A helical phenylalanine, ringed by the binder's hydrophobic side chains, marked the site on the target, a DUF3630 family protein from Chitinophagaceae (possibly a single domain of it). The binder was a 92-residue minibinder. All structures and outcomes here were computed, and remain plausible predictions that no measurement has checked.

Target sequence: MQTKNGYPEVVLAAPCESSFFYTTADWLRHEIGISFCNKEKQQNSIYWKFYFGTGIIVLKYDPSTGISLCPAQFANATIEEKAAFKMLTDTMEKANVLIS

Starting binder, the first parent sequence: SSILRAFRNVAKSLGMSFEEAVEMLKRLMPGPNFDRALDKLLEAYRKVKAEKGEENLELPEGALSEEDLRYFEPSILHIIRQALKRYKERQQ

The first design put proline in place of Tyr71, which lay against that phenylalanine, target Phe20, and phenylalanine in place of Arg90, which had no lasting contact. The model suggested that the pair probably left the binder holding less tightly than the parent sequence. No reliable bound arrangement emerged. Proline may have disturbed its helix while removing an aromatic contact, though neither swap was isolated.

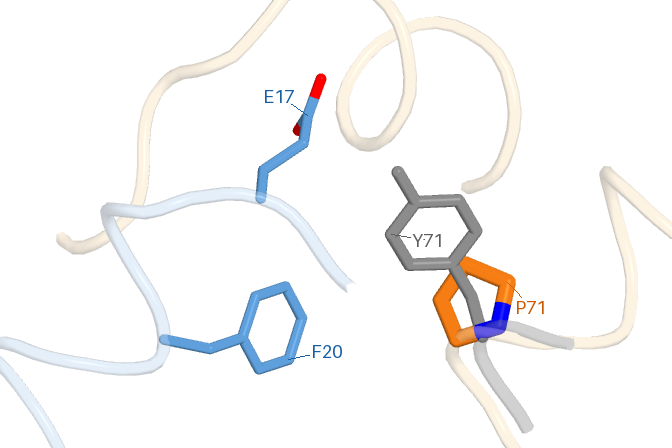
Proline in place of Tyr71, with the old side chain gray, the new one orange and target Glu17 and Phe20 blue. The close-ups each come from a single predicted structure, whose polar contacts are dashed; a bond that most other predictions lack is treated as absent in the text.

Next came methionine in place of Arg70, which grazed target Pro15, and lysine in place of Arg86, which formed a salt bridge with target Asp26 and leaned on target His30. With these swaps, predicted binding appeared diminished. The complex could not be placed with confidence. Lysine kept the charge but perhaps lacked the reach and flat end of arginine.

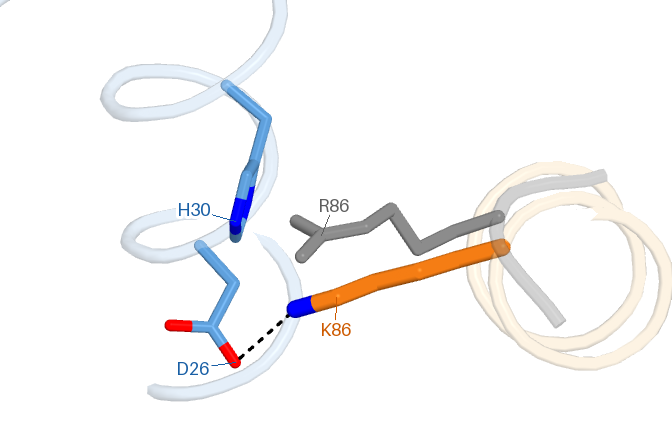
Lysine in place of Arg86, with target Asp26 and His30.

Serine went in place of Asn33, a hydrogen-bond partner of target Glu17, and phenylalanine in place of His78, which rested on target Asn96 and Ile99. The computed effect on binding was positive, and this became the parent sequence. Ser33 kept the hydrogen bonds and Phe78 met target Trp27 and Val97, while binder Met29 left target Thr23. A nonpolar ring plausibly suited those hydrophobic neighbours, although either swap could have contributed.

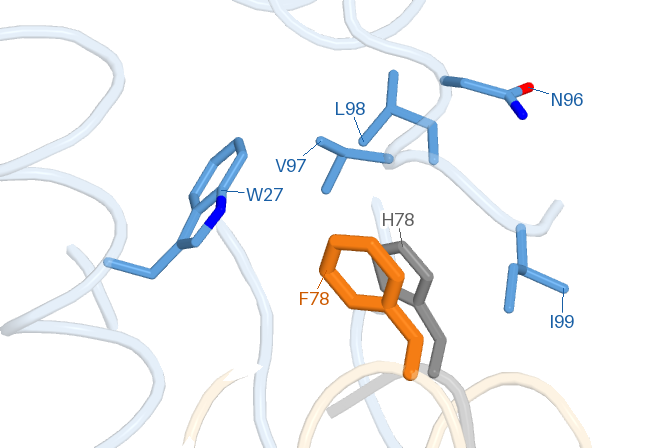
Phenylalanine in place of His78, with target Trp27 and Asn96 through Ile99.

Another design had leucine in place of Ile80, which touched target Phe20, and proline in place of Glu89, which skimmed target His30. In silico, its affinity declined sharply relative to the parent sequence. Leu80 still reached Phe20, and Pro89 made no stable contact. Proline lacks the backbone amide hydrogen a helix uses, so it may have distorted the helix running along the target.

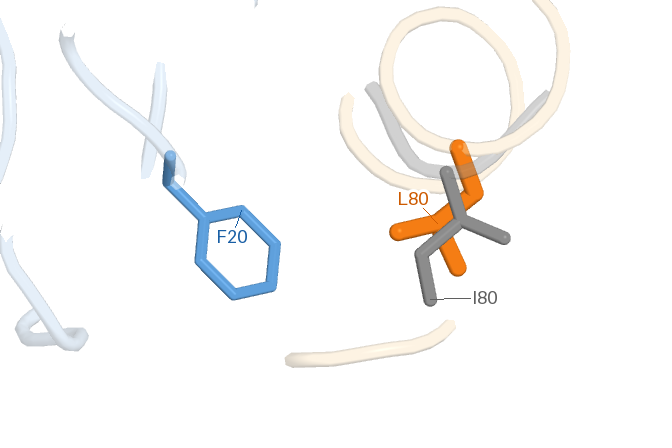
Leucine in place of Ile80, with target Phe20.

Glutamate in place of Met29 was paired with tyrosine in place of Phe34. Both old side chains lay on target Phe20; Met29 also touched target Ser19, and the Phe34 backbone bonded to target Glu17. This binder was predicted to stick far worse than the parent sequence. Its position on the target was uncertain, but burying a charge or a hydroxyl beside Phe20 could have been costly.

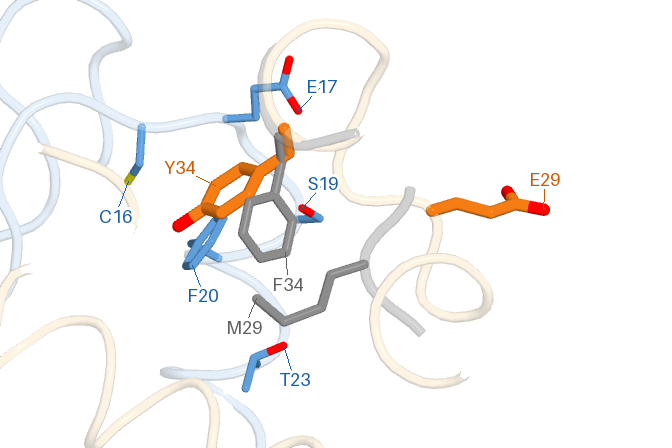
Glutamate in place of Met29 and tyrosine in place of Phe34, overlaid on the earlier pose with target Glu17, Ser19 and Phe20.

Glutamate then went in place of Leu42, which had no regular target partner, and tyrosine in place of Gln82, which touched and hydrogen-bonded to target Trp27. As modelled, the swaps probably tightened binding, and both entered the parent sequence. Tyr82 spread across target Thr23, Asp26, Trp27 and Glu31, hydrogen-bonding to the side chain and backbone of Asp26. Binder Met29 also regained Thr23. A broad ring with a polar tip seemed suited to this mixed surface, though an indirect effect of Glu42 remained possible.

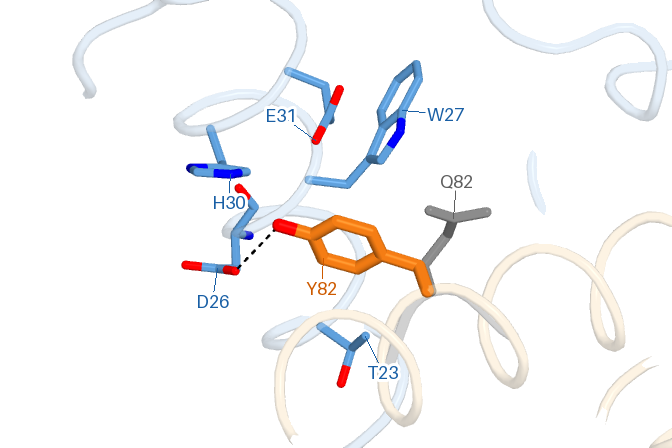
Tyrosine in place of Gln82, with target Thr23, Asp26, Trp27, His30 and Glu31.

The following design carried alanine in place of Gly31, which brushed target Glu17, and isoleucine in place of Phe78, by then against target Trp27, Asn96 and Leu98. In their presence, computed binding appeared greatly diminished. Ala31 met Glu17, but Ile78 retained only Asn96, and among other shifts binder Ile79 slipped off target Phe20. Isoleucine may have been too short, or the loop may have needed glycine's flexibility.

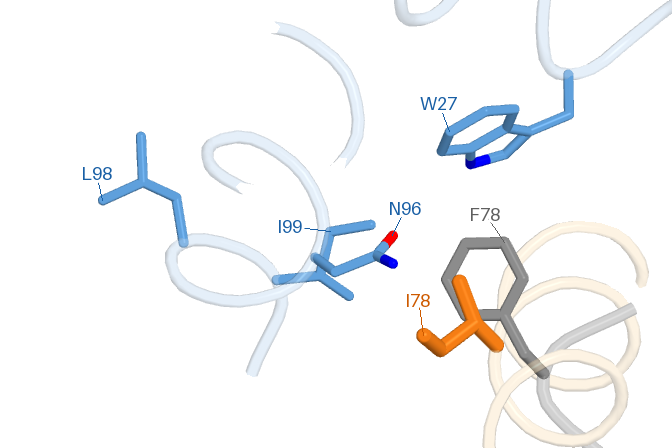
Isoleucine in place of Phe78, with target Trp27, Asn96, Leu98 and Ile99.

Tryptophan was tried in place of Ser33, which touched target Glu17 and bonded to it through the backbone, with glutamine in place of Glu89, at the fringe of target His30. The predicted effect on binding was negative. Both positions kept their contacts, but binder Tyr71 lost a hydrogen bond to the Glu17 backbone and binder Ile80 left target Phe20. The bulky indole possibly nudged the interface out of alignment.

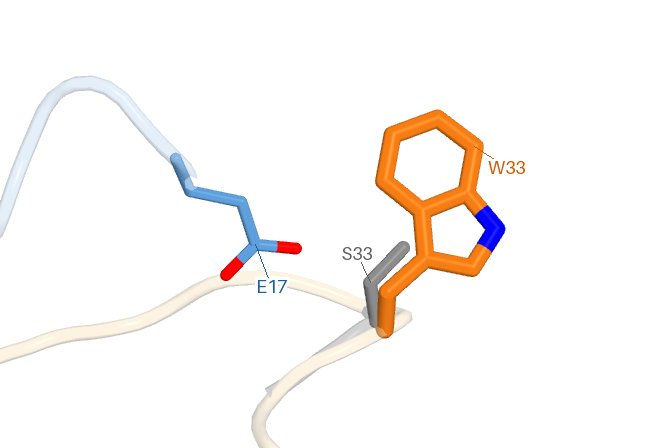
Tryptophan in place of Ser33, with target Glu17.

Methionine went in place of both Ser75, which hydrogen-bonded to the backbone of target Leu12, and Arg90, which lacked a consistent partner. In silico, affinity fell below that of the parent sequence. Met75 merely rested on Leu12, and Met90 found no lasting contact. The added packing apparently did not repay the lost hydrogen bond.

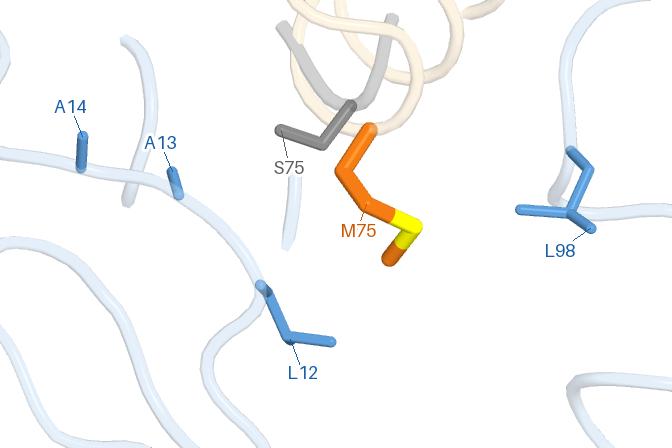
Methionine in place of Ser75, with target Leu12, Ala13, Ala14 and Leu98.

Serine in place of Gly31, just within reach of target Glu17, came with isoleucine in place of Tyr71, which covered target Cys16 and Phe20 and bonded to the Glu17 backbone. The binder bearing them was expected to stick much worse than the parent sequence. No dependable pose resulted, so loss of the ring or of loop flexibility was only a tentative explanation.

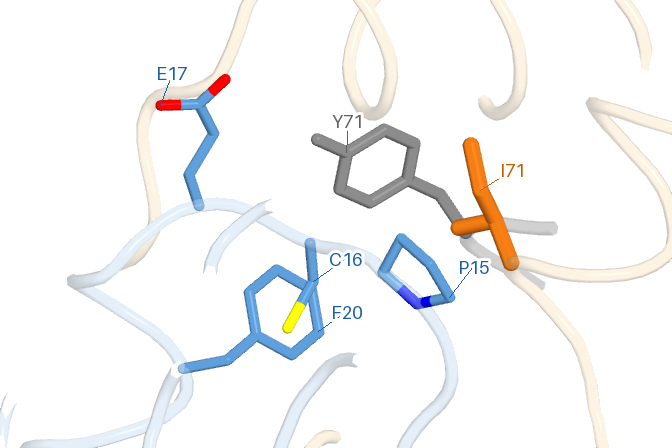
Isoleucine in place of Tyr71, with target Pro15, Cys16, Glu17 and Phe20.

Then came methionine in place of Phe78, the partner of target Trp27, Asn96 and Leu98, and aspartate in place of Ala83, which scarcely reached target Thr23. By prediction, these probably left the binder holding far less tightly. The model settled on no trustworthy complex. Removing the ring could have hurt, as could forcing a charge close to the target helix.

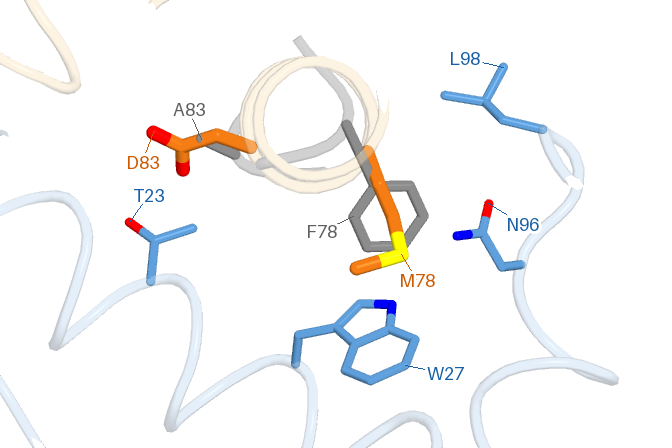
Methionine in place of Phe78 and aspartate in place of Ala83, with target Thr23, Trp27, Asn96 and Leu98.

Asparagine returned in place of Ser33, the partner of target Glu17, alongside isoleucine in place of Tyr82, which spanned target Thr23, Asp26, Trp27 and Glu31. With both present, modelled binding appeared much weaker. Asn33 kept the backbone bond, but Ile82 reached only Thr23 and Trp27, and binder Met29, Tyr71 and Ile80 also lost contacts. Isoleucine's inability to hydrogen-bond to Asp26 was a likely contributor.

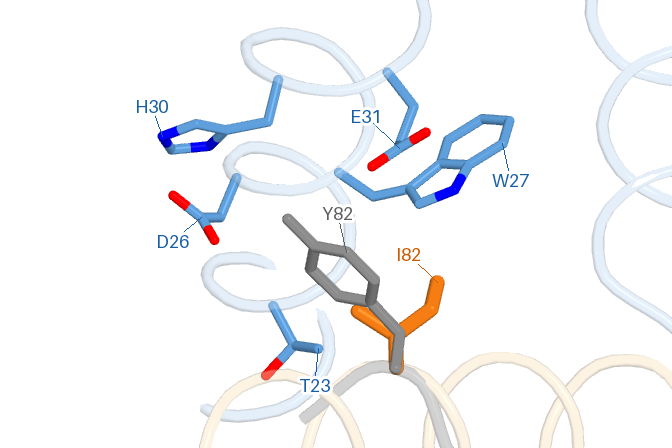
Isoleucine in place of Tyr82, with target Thr23, Asp26, Trp27, His30 and Glu31.

Valine in place of Phe34 and threonine in place of Tyr71 changed residues that both lay on target Phe20 and bonded to target Glu17. The computed effect on binding was strongly negative. Val34 touched both target residues without the backbone bond, while Thr71 made no sustained contact. Short, branched side chains seemed unable to enclose Phe20 as the rings had.

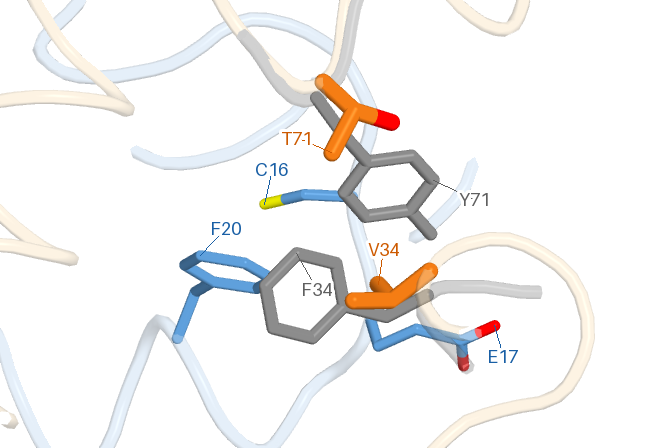
Valine in place of Phe34 and threonine in place of Tyr71, with target Cys16, Glu17 and Phe20.

Leucine went in place of Met29, which lay along target Ser19, Phe20 and Thr23, and asparagine in place of Ile76, which touched target Ala13 and Phe20. In silico, affinity improved over the parent sequence, and both swaps were kept. Leu29 held Ser19 and Phe20, and binder Pro30 joined it on Ser19. Asn76 settled on target Ala13 and Ala14, hydrogen-bonding to the Ala14 backbone. These gains may have outweighed the bonds that binder Tyr71 and Tyr82 lost to the target backbone.

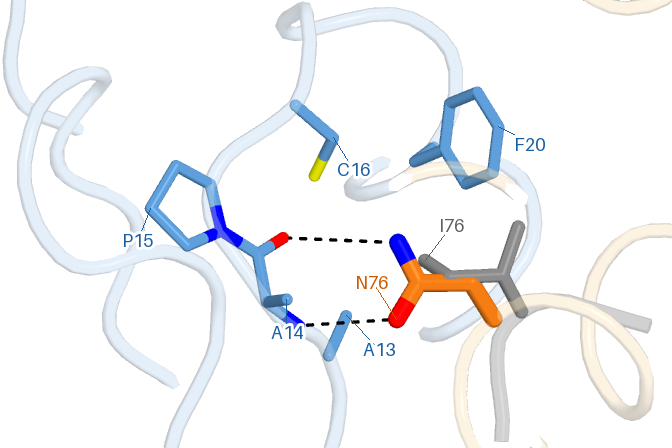
Asparagine in place of Ile76, with target Ala13 through Cys16 and Phe20.

Lysine in place of Leu28 was combined with aspartate in place of Glu73; the old residues only grazed target Thr23 and Ala14, respectively. This binder was predicted to stick worse than the parent sequence. Both contacts stayed marginal, and binder Phe78 gained target Ile99, so the contacts did not explain the decline.

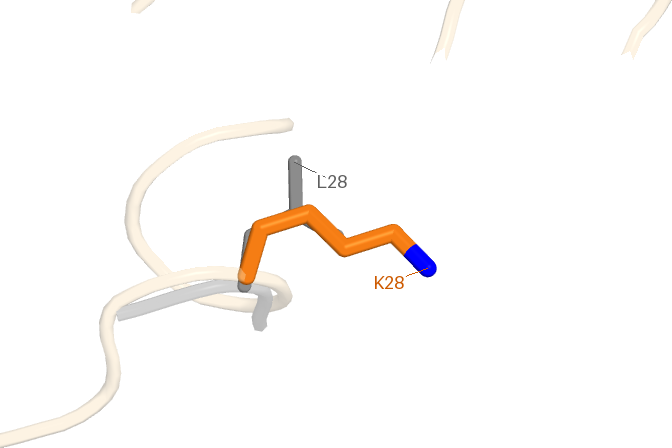
Lysine in place of Leu28, with no target residue near enough to draw.

Lysine went in place of Pro32, which brushed target Glu17, and asparagine in place of Ser33, which bonded to Glu17 through backbone and side chain. In the model, the pair probably left binding about as tight, and the parent sequence stood. Asn33 kept only the backbone bond, while binder Tyr71 gained packing and a hydrogen bond with Glu17, perhaps in compensation.

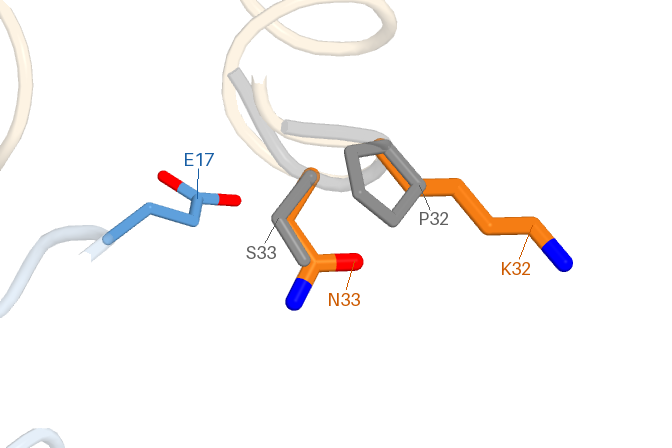
Lysine in place of Pro32 and asparagine in place of Ser33, with target Glu17.

The best design carried Leu29, Ser33, Glu42, Asn76, Phe78 and Tyr82. It was predicted to bind far better than the starting binder, with a confidently modelled interface.

Final sequence: SSILRAFRNVAKSLGMSFEEAVEMLKRLLPGPSFDRALDKLEEAYRKVKAEKGEENLELPEGALSEEDLRYFEPSNLFIIRYALKRYKERQQ

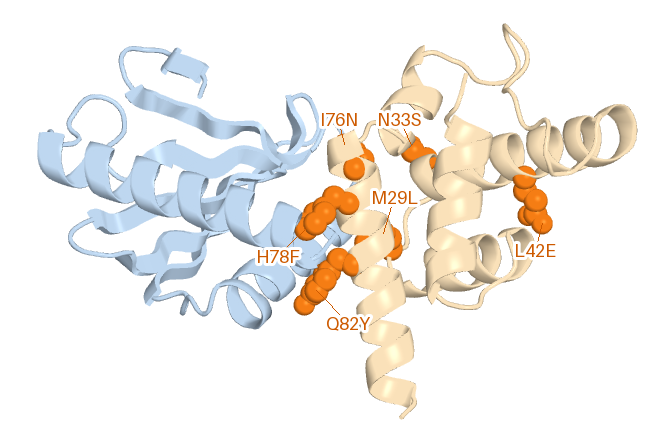
The final complex, with the target pale blue, the binder pale orange and side chains differing from the start as orange spheres.

The predictions favored a hydrophobic collar around target Phe20, built from binder Leu29, Phe34, Tyr71, Ile79 and Ile80. Along the target helix, they favored phenylalanine at binder position 78 against Trp27, tyrosine at 82 reaching both Trp27 and Asp26, and arginine at 86 paired with Asp26. Along the target's neighbouring strand and loop, they favored compact hydrogen-bonding residues: serine at binder position 75 for Leu12, asparagine at 76 for Ala14, and serine or asparagine at 33 for Glu17. Because swaps came in pairs, these individual preferences remained inferences. The changes to avoid appeared to be proline within the contacting helices, charge in the collar, bulk at position 33, and smaller side chains in place of the interface's aromatic rings.